Side-chain replacements in a minibinder against glucose-6-phosphate isomerase

The target was glucose-6-phosphate isomerase from the bacterial candidate phyla, or possibly one domain of it.

Target sequence: MLLKSTRTLSEMSPVLLDKNVSGSSPVYWVFSNVSKKWENMTVISPRSFGEEFPKTFGHYHTSSNSIERYKLLCGQGILLMQKRKFVDDDWSPENIERICFVELMPGDEIEISVEWGHSWSNIGTEPLITLDDWKDGHPPQDYSQIEKLGGMGYFLVNRNENATFIPNKNYKNLPTPEWLSASEFHN

Starting binder sequence: MIISDEDKEKFKKFIEKILKKILEDYESTSDEEDKEDLLDLYSMFIKIKKKIGGYLKEFIDLIKD

Folding the sequences together gives this model.
């Protein structure tokens, strides 16, 4: 087991709703080599920065035909997923085919194919701890497309003690989000 | 479910393994900001260790995998 990486608040700035927000840092930590079944454990702070929930940076994977598995271990999380729109094996990051907010509770699992970009949000008051692994090897992560667009298609915010979302203006065509449980989500 | 004394001990040992890795990184860095960040992470796992029955099932399943 190894503490592989840390994301500070300043490192998150490119993907935040308010890029100059002040607040607690670090936002999250990643451990690697966690168990035989689970490669990574991500720990997301419950401490907010402005109205936006604490979150991971967001990324795509660059290889095809791989299945990523997540298990929620601790806390309350929403997984924001956005499906790339391919036209003749090409895609434009600002064009999204489908967006899902998937609510997960401790013990819930989800499988995601590589066409989905994804980001976890901690909507609770405790650390959000997730496990992840790949069925068929570990595809490279690509943060660059999410960074260029200033985040995922939506920012998840706490307003009047309710989770709500704000569209990211850098996306040209955002579908209406679907709210799902882990069991309702299908690739 | 009645959680066995063996399963409680496996949970504590797993959390202690995480805490040990955090302390190793704490001792190996000279950056005071990194040290503060690692103490914050350490305190989160201390709280989890104290919540026997809250998250124990999910952590036990992880250990058995």
């Amino acid at each position: 087991m190894l503490l592989k990486s840390t994301r500070t608040l300043s490192e998150m700035s490119p993907v935040l709703l308010d890029k100059n927000v002040s607040g607690s840092s670090p936002v999250y930590w990643v451990f690697s080599n966690v168990s035989k079944k689970w490669e990574n454990m991500t720990v997301i702070s419950p401490r907010s920065f402005g109205e936006e929930f604490p979150k991971t940076f967001g990324h795509y994977h660059t290889s095809s035909n791989s299945i990523e598995r997540y298990k929620l271990l601790c806390g309350q999380g929403i997984l924001l997923m956005q499906k790339r729109k391919f036209v003749d094996d090409d895609w434009s990051p600002e064009n999204i085919e489908r967006i899902c907010f998937v609510e997960l509770m401790p013990g819930d699992e989800i499988e995601i194919s590589v066409e989905w970009g994804h980001s976890w949000s901690n909507i609770g008051t405790e650390p959000l701890i997730t496990l992840d692994d790949w069925k068929d090897g570990h595809p490279p992560q690509d943060y660059s497309q999410i960074e260029k667009l200033g985040g995922m298609g939506y920012f998840l915010v706490n307003r009047n003690e309710n989770a709500t979302f704000i569209p990211n203006k850098n996306y040209k065509n955002l579908p209406t989000p679907e709210w799902l449980s882990a069991s309702e989500f299908h690739n | 479910m009645i959680i066995s004394d063996e399963d409680k001990e496996k949970f504590k040992k797993f959390i202690e393994k995480i805490l040990k890795k955090i302390l190793e990184d704490y001792e190996s860095t000279s950056d005071e900001e990194d040290k503060e960040d690692l103490l914050d992470l350490y305190s989160m796992f201390i709280k989890i260790k104290k919540k026997i029955g809250g998250y124990l099932k999910e952590f036990i399943d992880l250990i058995k995998d």

None of these binders was made or assayed, and all structures and binding effects are predictions.

The first trial introduced F45→Q and D65→Q into the starting binder, which served as the baseline. F45, in helix 2, had lain against target F31, M41, V43 and I129, and the terminal D65 against target K37. With these replacements, the predicted association deteriorated sharply. The variant could not be placed reliably on the target. A polar amide probably suited that hydrophobic strand surface poorly, although D65→Q may have contributed.

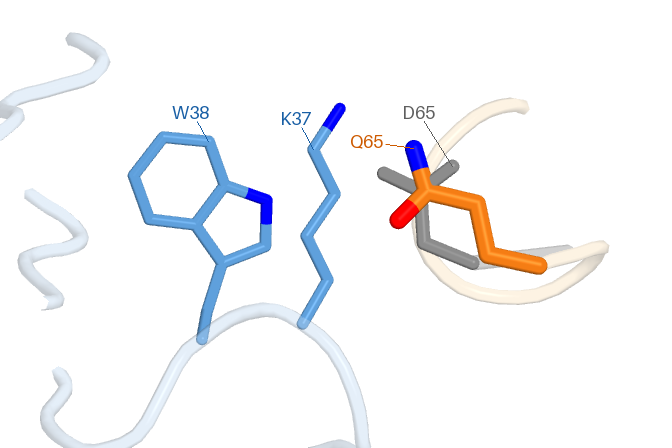
D65→Q near target K37 and W38, overlaid on the baseline pose, with the old side chain gray, the new one orange and target residues blue. The close-ups each come from a single predicted structure, whose polar contacts are dashed; the text goes by what most predictions agree on, which may be fewer bonds.

The second trial combined I18→M in helix 1 with E58→H in helix 3. I18 had touched target M1 and F31, and E58 target L73 and P106. The variant was predicted to have much lower affinity. Its binding geometry was uncertain, so the contacts offered no explanation.

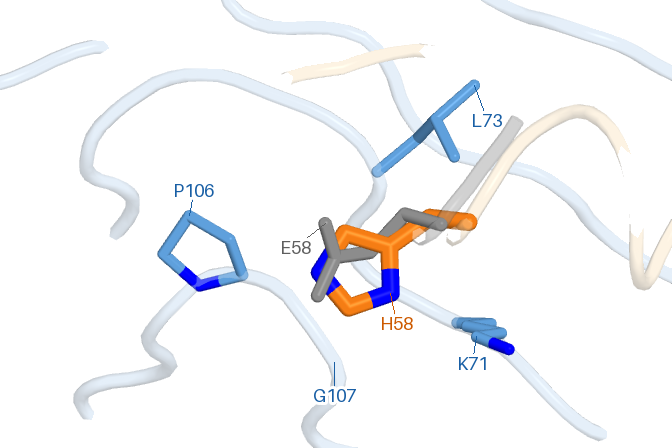
E58→H with target K71, L73 and P106.

The third trial made Y55→F and L62→K, both in helix 3. Y55 had rested on target C74 and formed a hydrogen bond to E126, while L62 had contacted target V34, W38 and L131. Incorporating the pair greatly reduced computed affinity. No dependable complex emerged. Removing the tyrosine hydroxyl and putting a charge among nonpolar groups were both plausible costs.

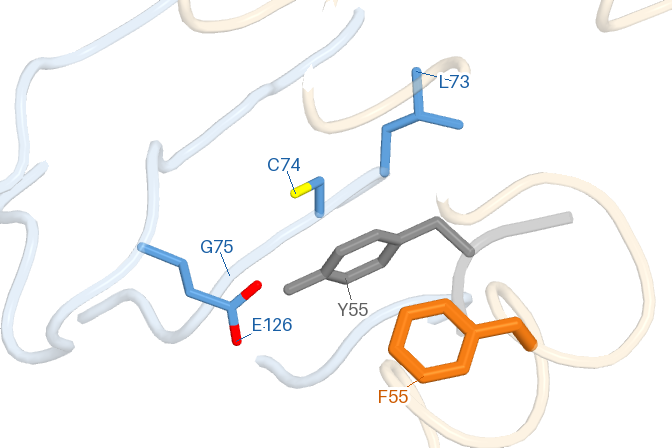
Y55→F overlaid on the baseline pose, with target L73, C74 and E126.

The fourth trial paired K51→R with F59→Q. K51, in a binder loop, had formed a salt bridge with target E126, and F59, in helix 3, had leaned on target L73. The replacements left the modelled hold on the target looser than the baseline's. The binder's position was unresolved. Arginine preserved the charge, making the loss of the phenyl ring the likelier cause.

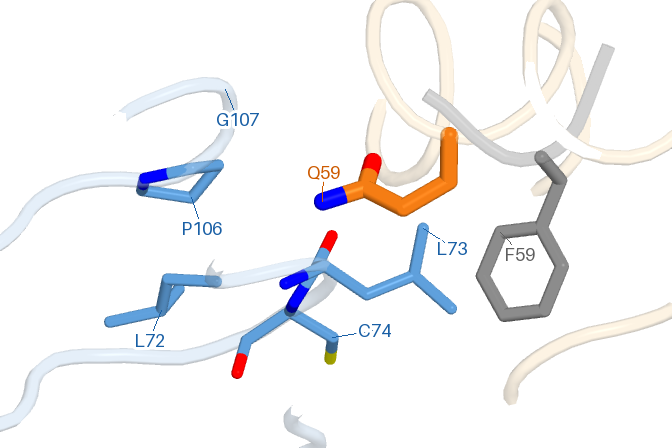
F59→Q overlaid on the baseline pose, with target L73, C74 and P106.

The fifth trial joined L41→A to F45→Q. Binder L41 had covered target W29, F31 and V43, one helical turn from F45 and its contacts with target F31, M41, V43 and I129. This variant was predicted to bind far more loosely. It had no trustworthy placement, perhaps because too little nonpolar surface remained on helix 2.

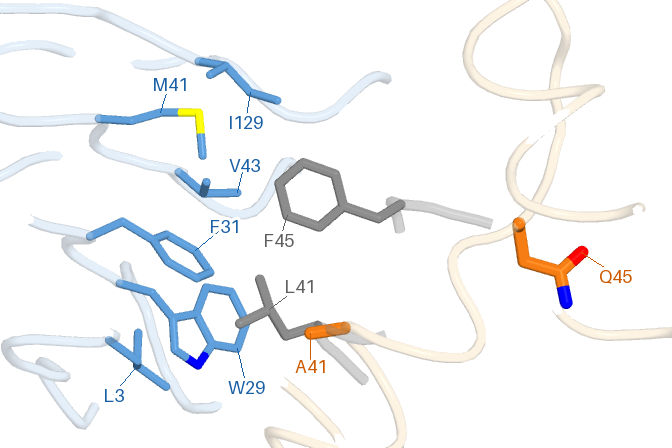
L41→A and F45→Q overlaid on the baseline pose, with target W29, F31, M41, V43 and I129.

The sixth trial tested L41→F with E58→D, at positions that had touched target W29, F31 and V43, and target L73 and P106, respectively. With both, the modelled association weakened greatly. The complex was poorly defined. A ring may have fitted badly in leucine's place, or the shorter acid may have failed to reach its neighbours.

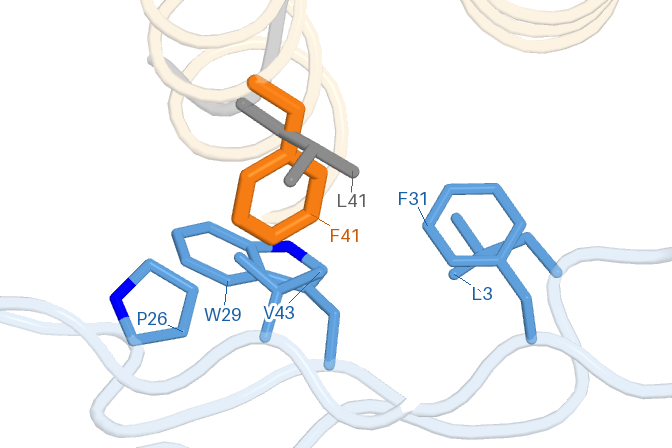
L41→F overlaid on the baseline pose, with target L3, W29, F31 and V43.

The seventh trial combined L41→I and Y55→N. L41 had met target W29, F31 and V43, and Y55 target C74 and E126. The pair was classed as affinity-lowering in the prediction. No clear binding mode was found. Isoleucine has leucine's size but branches nearer the backbone, and asparagine lacks tyrosine's reach, so either could have spoiled the fit.

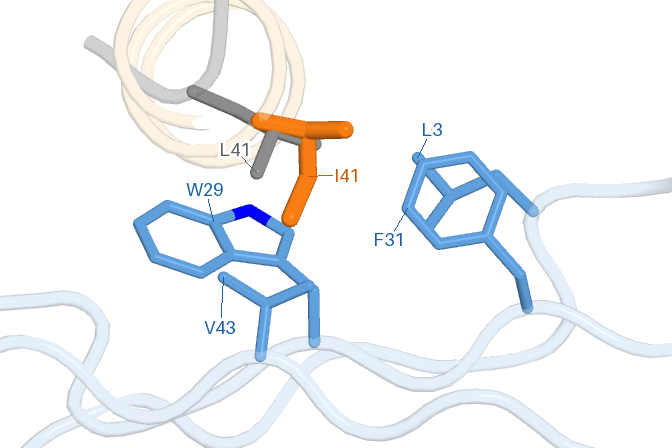
L41→I overlaid on the baseline pose, with target W29, F31 and V43.

The eighth trial introduced M44→V and Y55→L. M44, in helix 2, had lain against target W29, S45 and P127, while Y55 had touched target C74 and hydrogen-bonded to E126. Incorporating them reduced predicted affinity. The orientation on the target was doubtful. Valine may have been a poor substitute for methionine's long, flexible chain, and leucine could not supply the hydrogen bond.

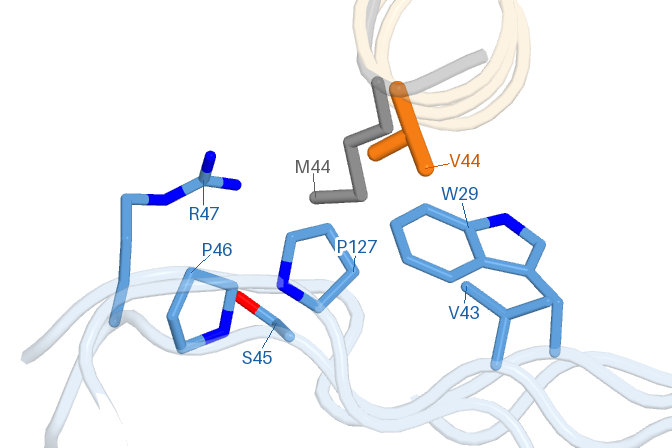
M44→V overlaid on the baseline pose, with target W29, S45 and P127.

The ninth trial made F14→M and D65→E. F14, in helix 1, had contacted target M1, and D65 target K37. These replacements left the computed hold much looser. Both were chemically mild, and without a reliable model of the complex the size of the loss went unexplained.

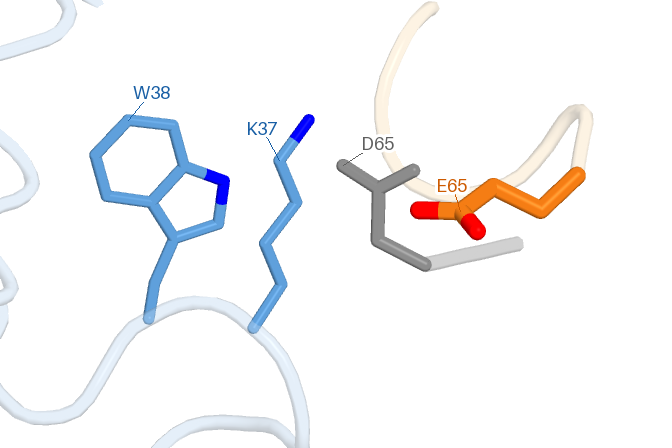
D65→E overlaid on the baseline pose, with target K37 and W38.

The tenth trial paired I2→K with D37→V. I2, in the binder's opening loop, had made no lasting target contact, whereas D37, in helix 2, had sat against target P26. The variant was expected to bind far less tightly. It could not be positioned with confidence. Losing the acid beside the target loop may have mattered, but an indirect effect of I2→K remained possible.

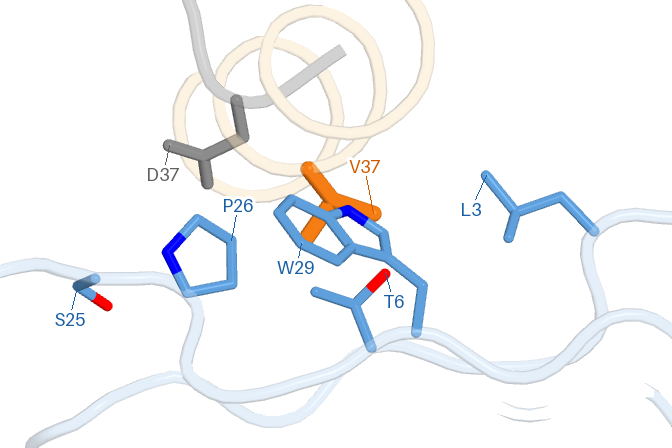
D37→V overlaid on the baseline pose, with target S25, P26 and W29.

The eleventh trial combined D25→Y and M44→Y. D25, in helix 1, had only grazed target L3, while M44 had contacted target W29, S45 and P127. With the two tyrosines, the predicted association deteriorated severely. No convincing arrangement resulted. A rigid ring may have been unable to follow the contour that methionine had occupied.

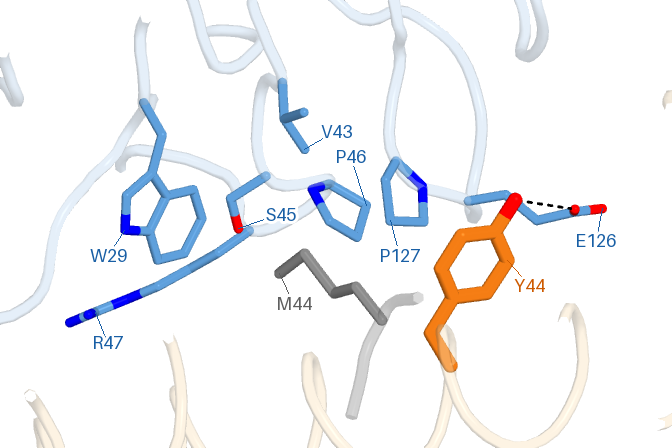
M44→Y with target W29, S45 and P127.

The twelfth trial introduced K21→L and D40→E. K21, in helix 1, had brushed target M1, and D40, in helix 2, had formed a salt bridge with target R47. The variant was predicted to be affinity-enhancing and became the baseline. L21 now rested on target M1, as did binder K17, while E40 kept the salt bridge and also reached target W29. Leucine probably complemented the nonpolar methionine, and glutamate's extra methylene added packing without sacrificing charge. Their separate contributions were unknown.

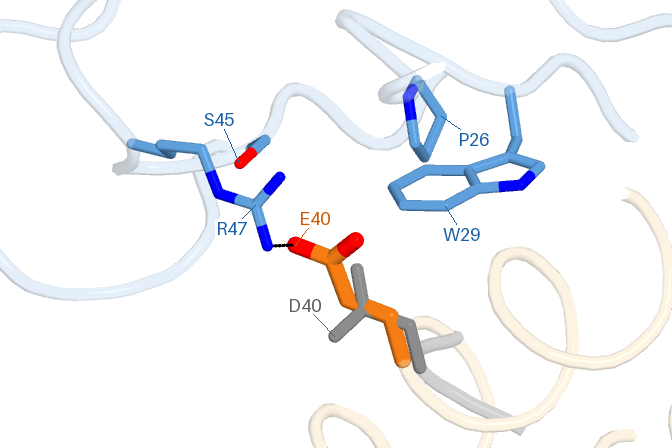
D40→E with target P26, W29 and R47.

The thirteenth trial made D37→L and F59→M in this new baseline. D37 had touched target P26, and F59 target L73. Incorporating the pair cut computed affinity steeply. The docking geometry was unreliable. Both new side chains were hydrophobic, suggesting that nonpolar character alone was not enough at one or both sites.

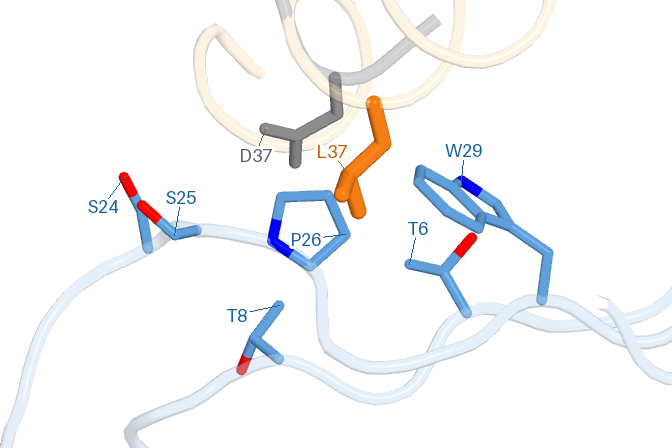
D37→L overlaid on the baseline pose, with target S24, P26 and W29.

The fourteenth trial tested M44→L with F59→Y. M44 had adjoined target W29, S45 and P127, and F59 target L73. The replacements left the predicted hold far looser than the baseline's. Again the binder had no well-defined position. Branching at residue 44 or a hydroxyl at residue 59 may have disturbed a close fit.

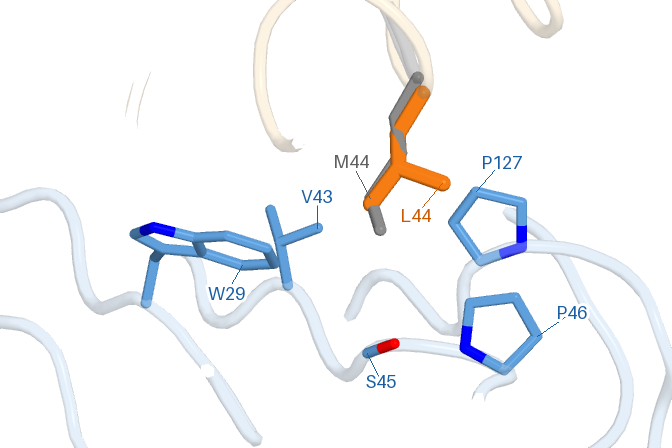
M44→L with target W29, V43, S45 and P127.

The fifteenth trial combined G54→K and D61→E in helix 3. G54 had lacked any persistent target contact, and D61 had only just reached target K71. This variant was predicted to bind much more tightly and became the baseline. K54 formed a salt bridge with target E126, and E61 formed another with target K71. Binder E58 gained contact with target C74, while L62 lost target W38. The longer side chains probably brought complementary charges within reach, and replacing glycine may also have steadied the helix. Neither replacement was tested alone.

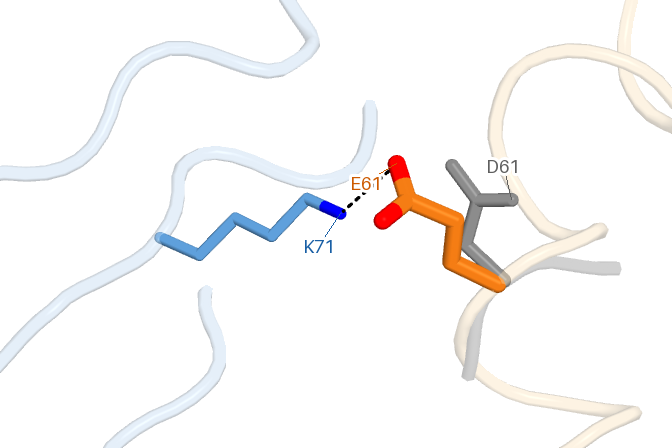
D61→E with target K71.

The sixteenth trial introduced L41→S and L62→I. In this baseline, L41 had covered target L3, W29, F31 and V43, and L62 had touched target L131. With the pair, the modelled association deteriorated greatly. S41 retained only W29, whereas I62 kept L131 and added target S35. Binder F14 gained target M41, and L21 gained target L2 and L3, but E40, M44 and F45 lost target W29, S45 and I129, respectively. The new contacts apparently could not offset the loosened packing of helix 2.

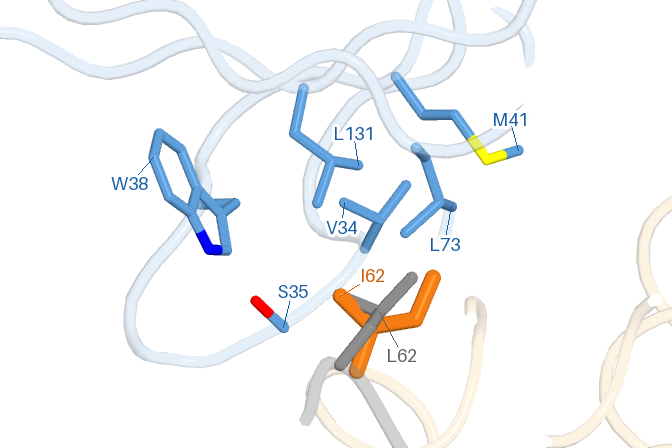
L62→I with target S35, W38 and L131.

The seventeenth trial paired D37→N with L41→F. D37 had lain against target P26, and L41 against target L3, W29, F31 and V43. The variant was predicted to be strongly affinity-lowering. Both new residues kept those partners, but binder F45 lost target F31. The larger ring may have displaced its neighbour, although the lost charge at position 37 could also have counted.

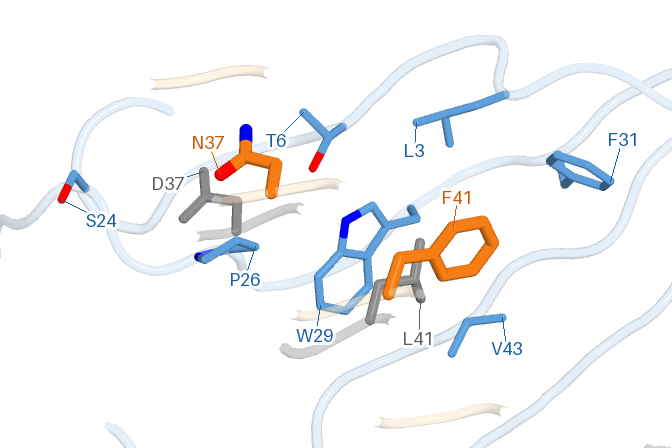
D37→N and L41→F with target L3, P26, W29, F31 and V43.

The best design came from the fifteenth trial and carried K21→L, D40→E, G54→K and D61→E. Its interface was modelled with confidence, and its predicted binding far exceeded that of the starting binder.

Final binder sequence: MIISDEDKEKFKKFIEKILKLILEDYESTSDEEDKEDLLELYSMFIKIKKKIGKYLKEFIELIKD

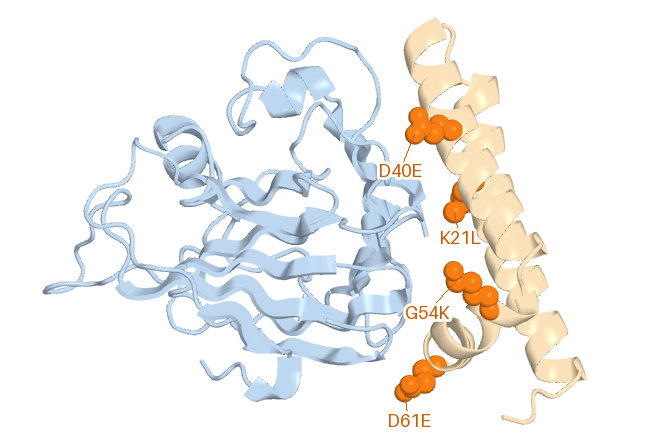
The final complex, with the target pale blue, the binder pale orange and the side chains that differ from the start as orange spheres.

The predictions favored a closely fitted hydrophobic center flanked by long, charged side chains. On helix 2, binder L41, M44 and F45 covered the surface around target W29, F31 and V43, which appeared to prefer leucine, flexible methionine and phenylalanine at those respective positions. On helix 1, nonpolar F14, I18, L21 and I22 lay over target M1 and F31. On helix 3, the favored residues were Y55, with its hydrogen bond to target E126, F59 against target L73, and L62 against target L131.

Around this center, the predictions favored glutamate at binder positions 40 and 61, facing target R47 and K71, and lysine at 54, facing target E126. They also favored keeping binder D37, E58 and D65, and avoiding polar replacements or even modest changes of shape at the central hydrophobic positions. Because every trial changed two residues, these preferences remained inferences from pairs.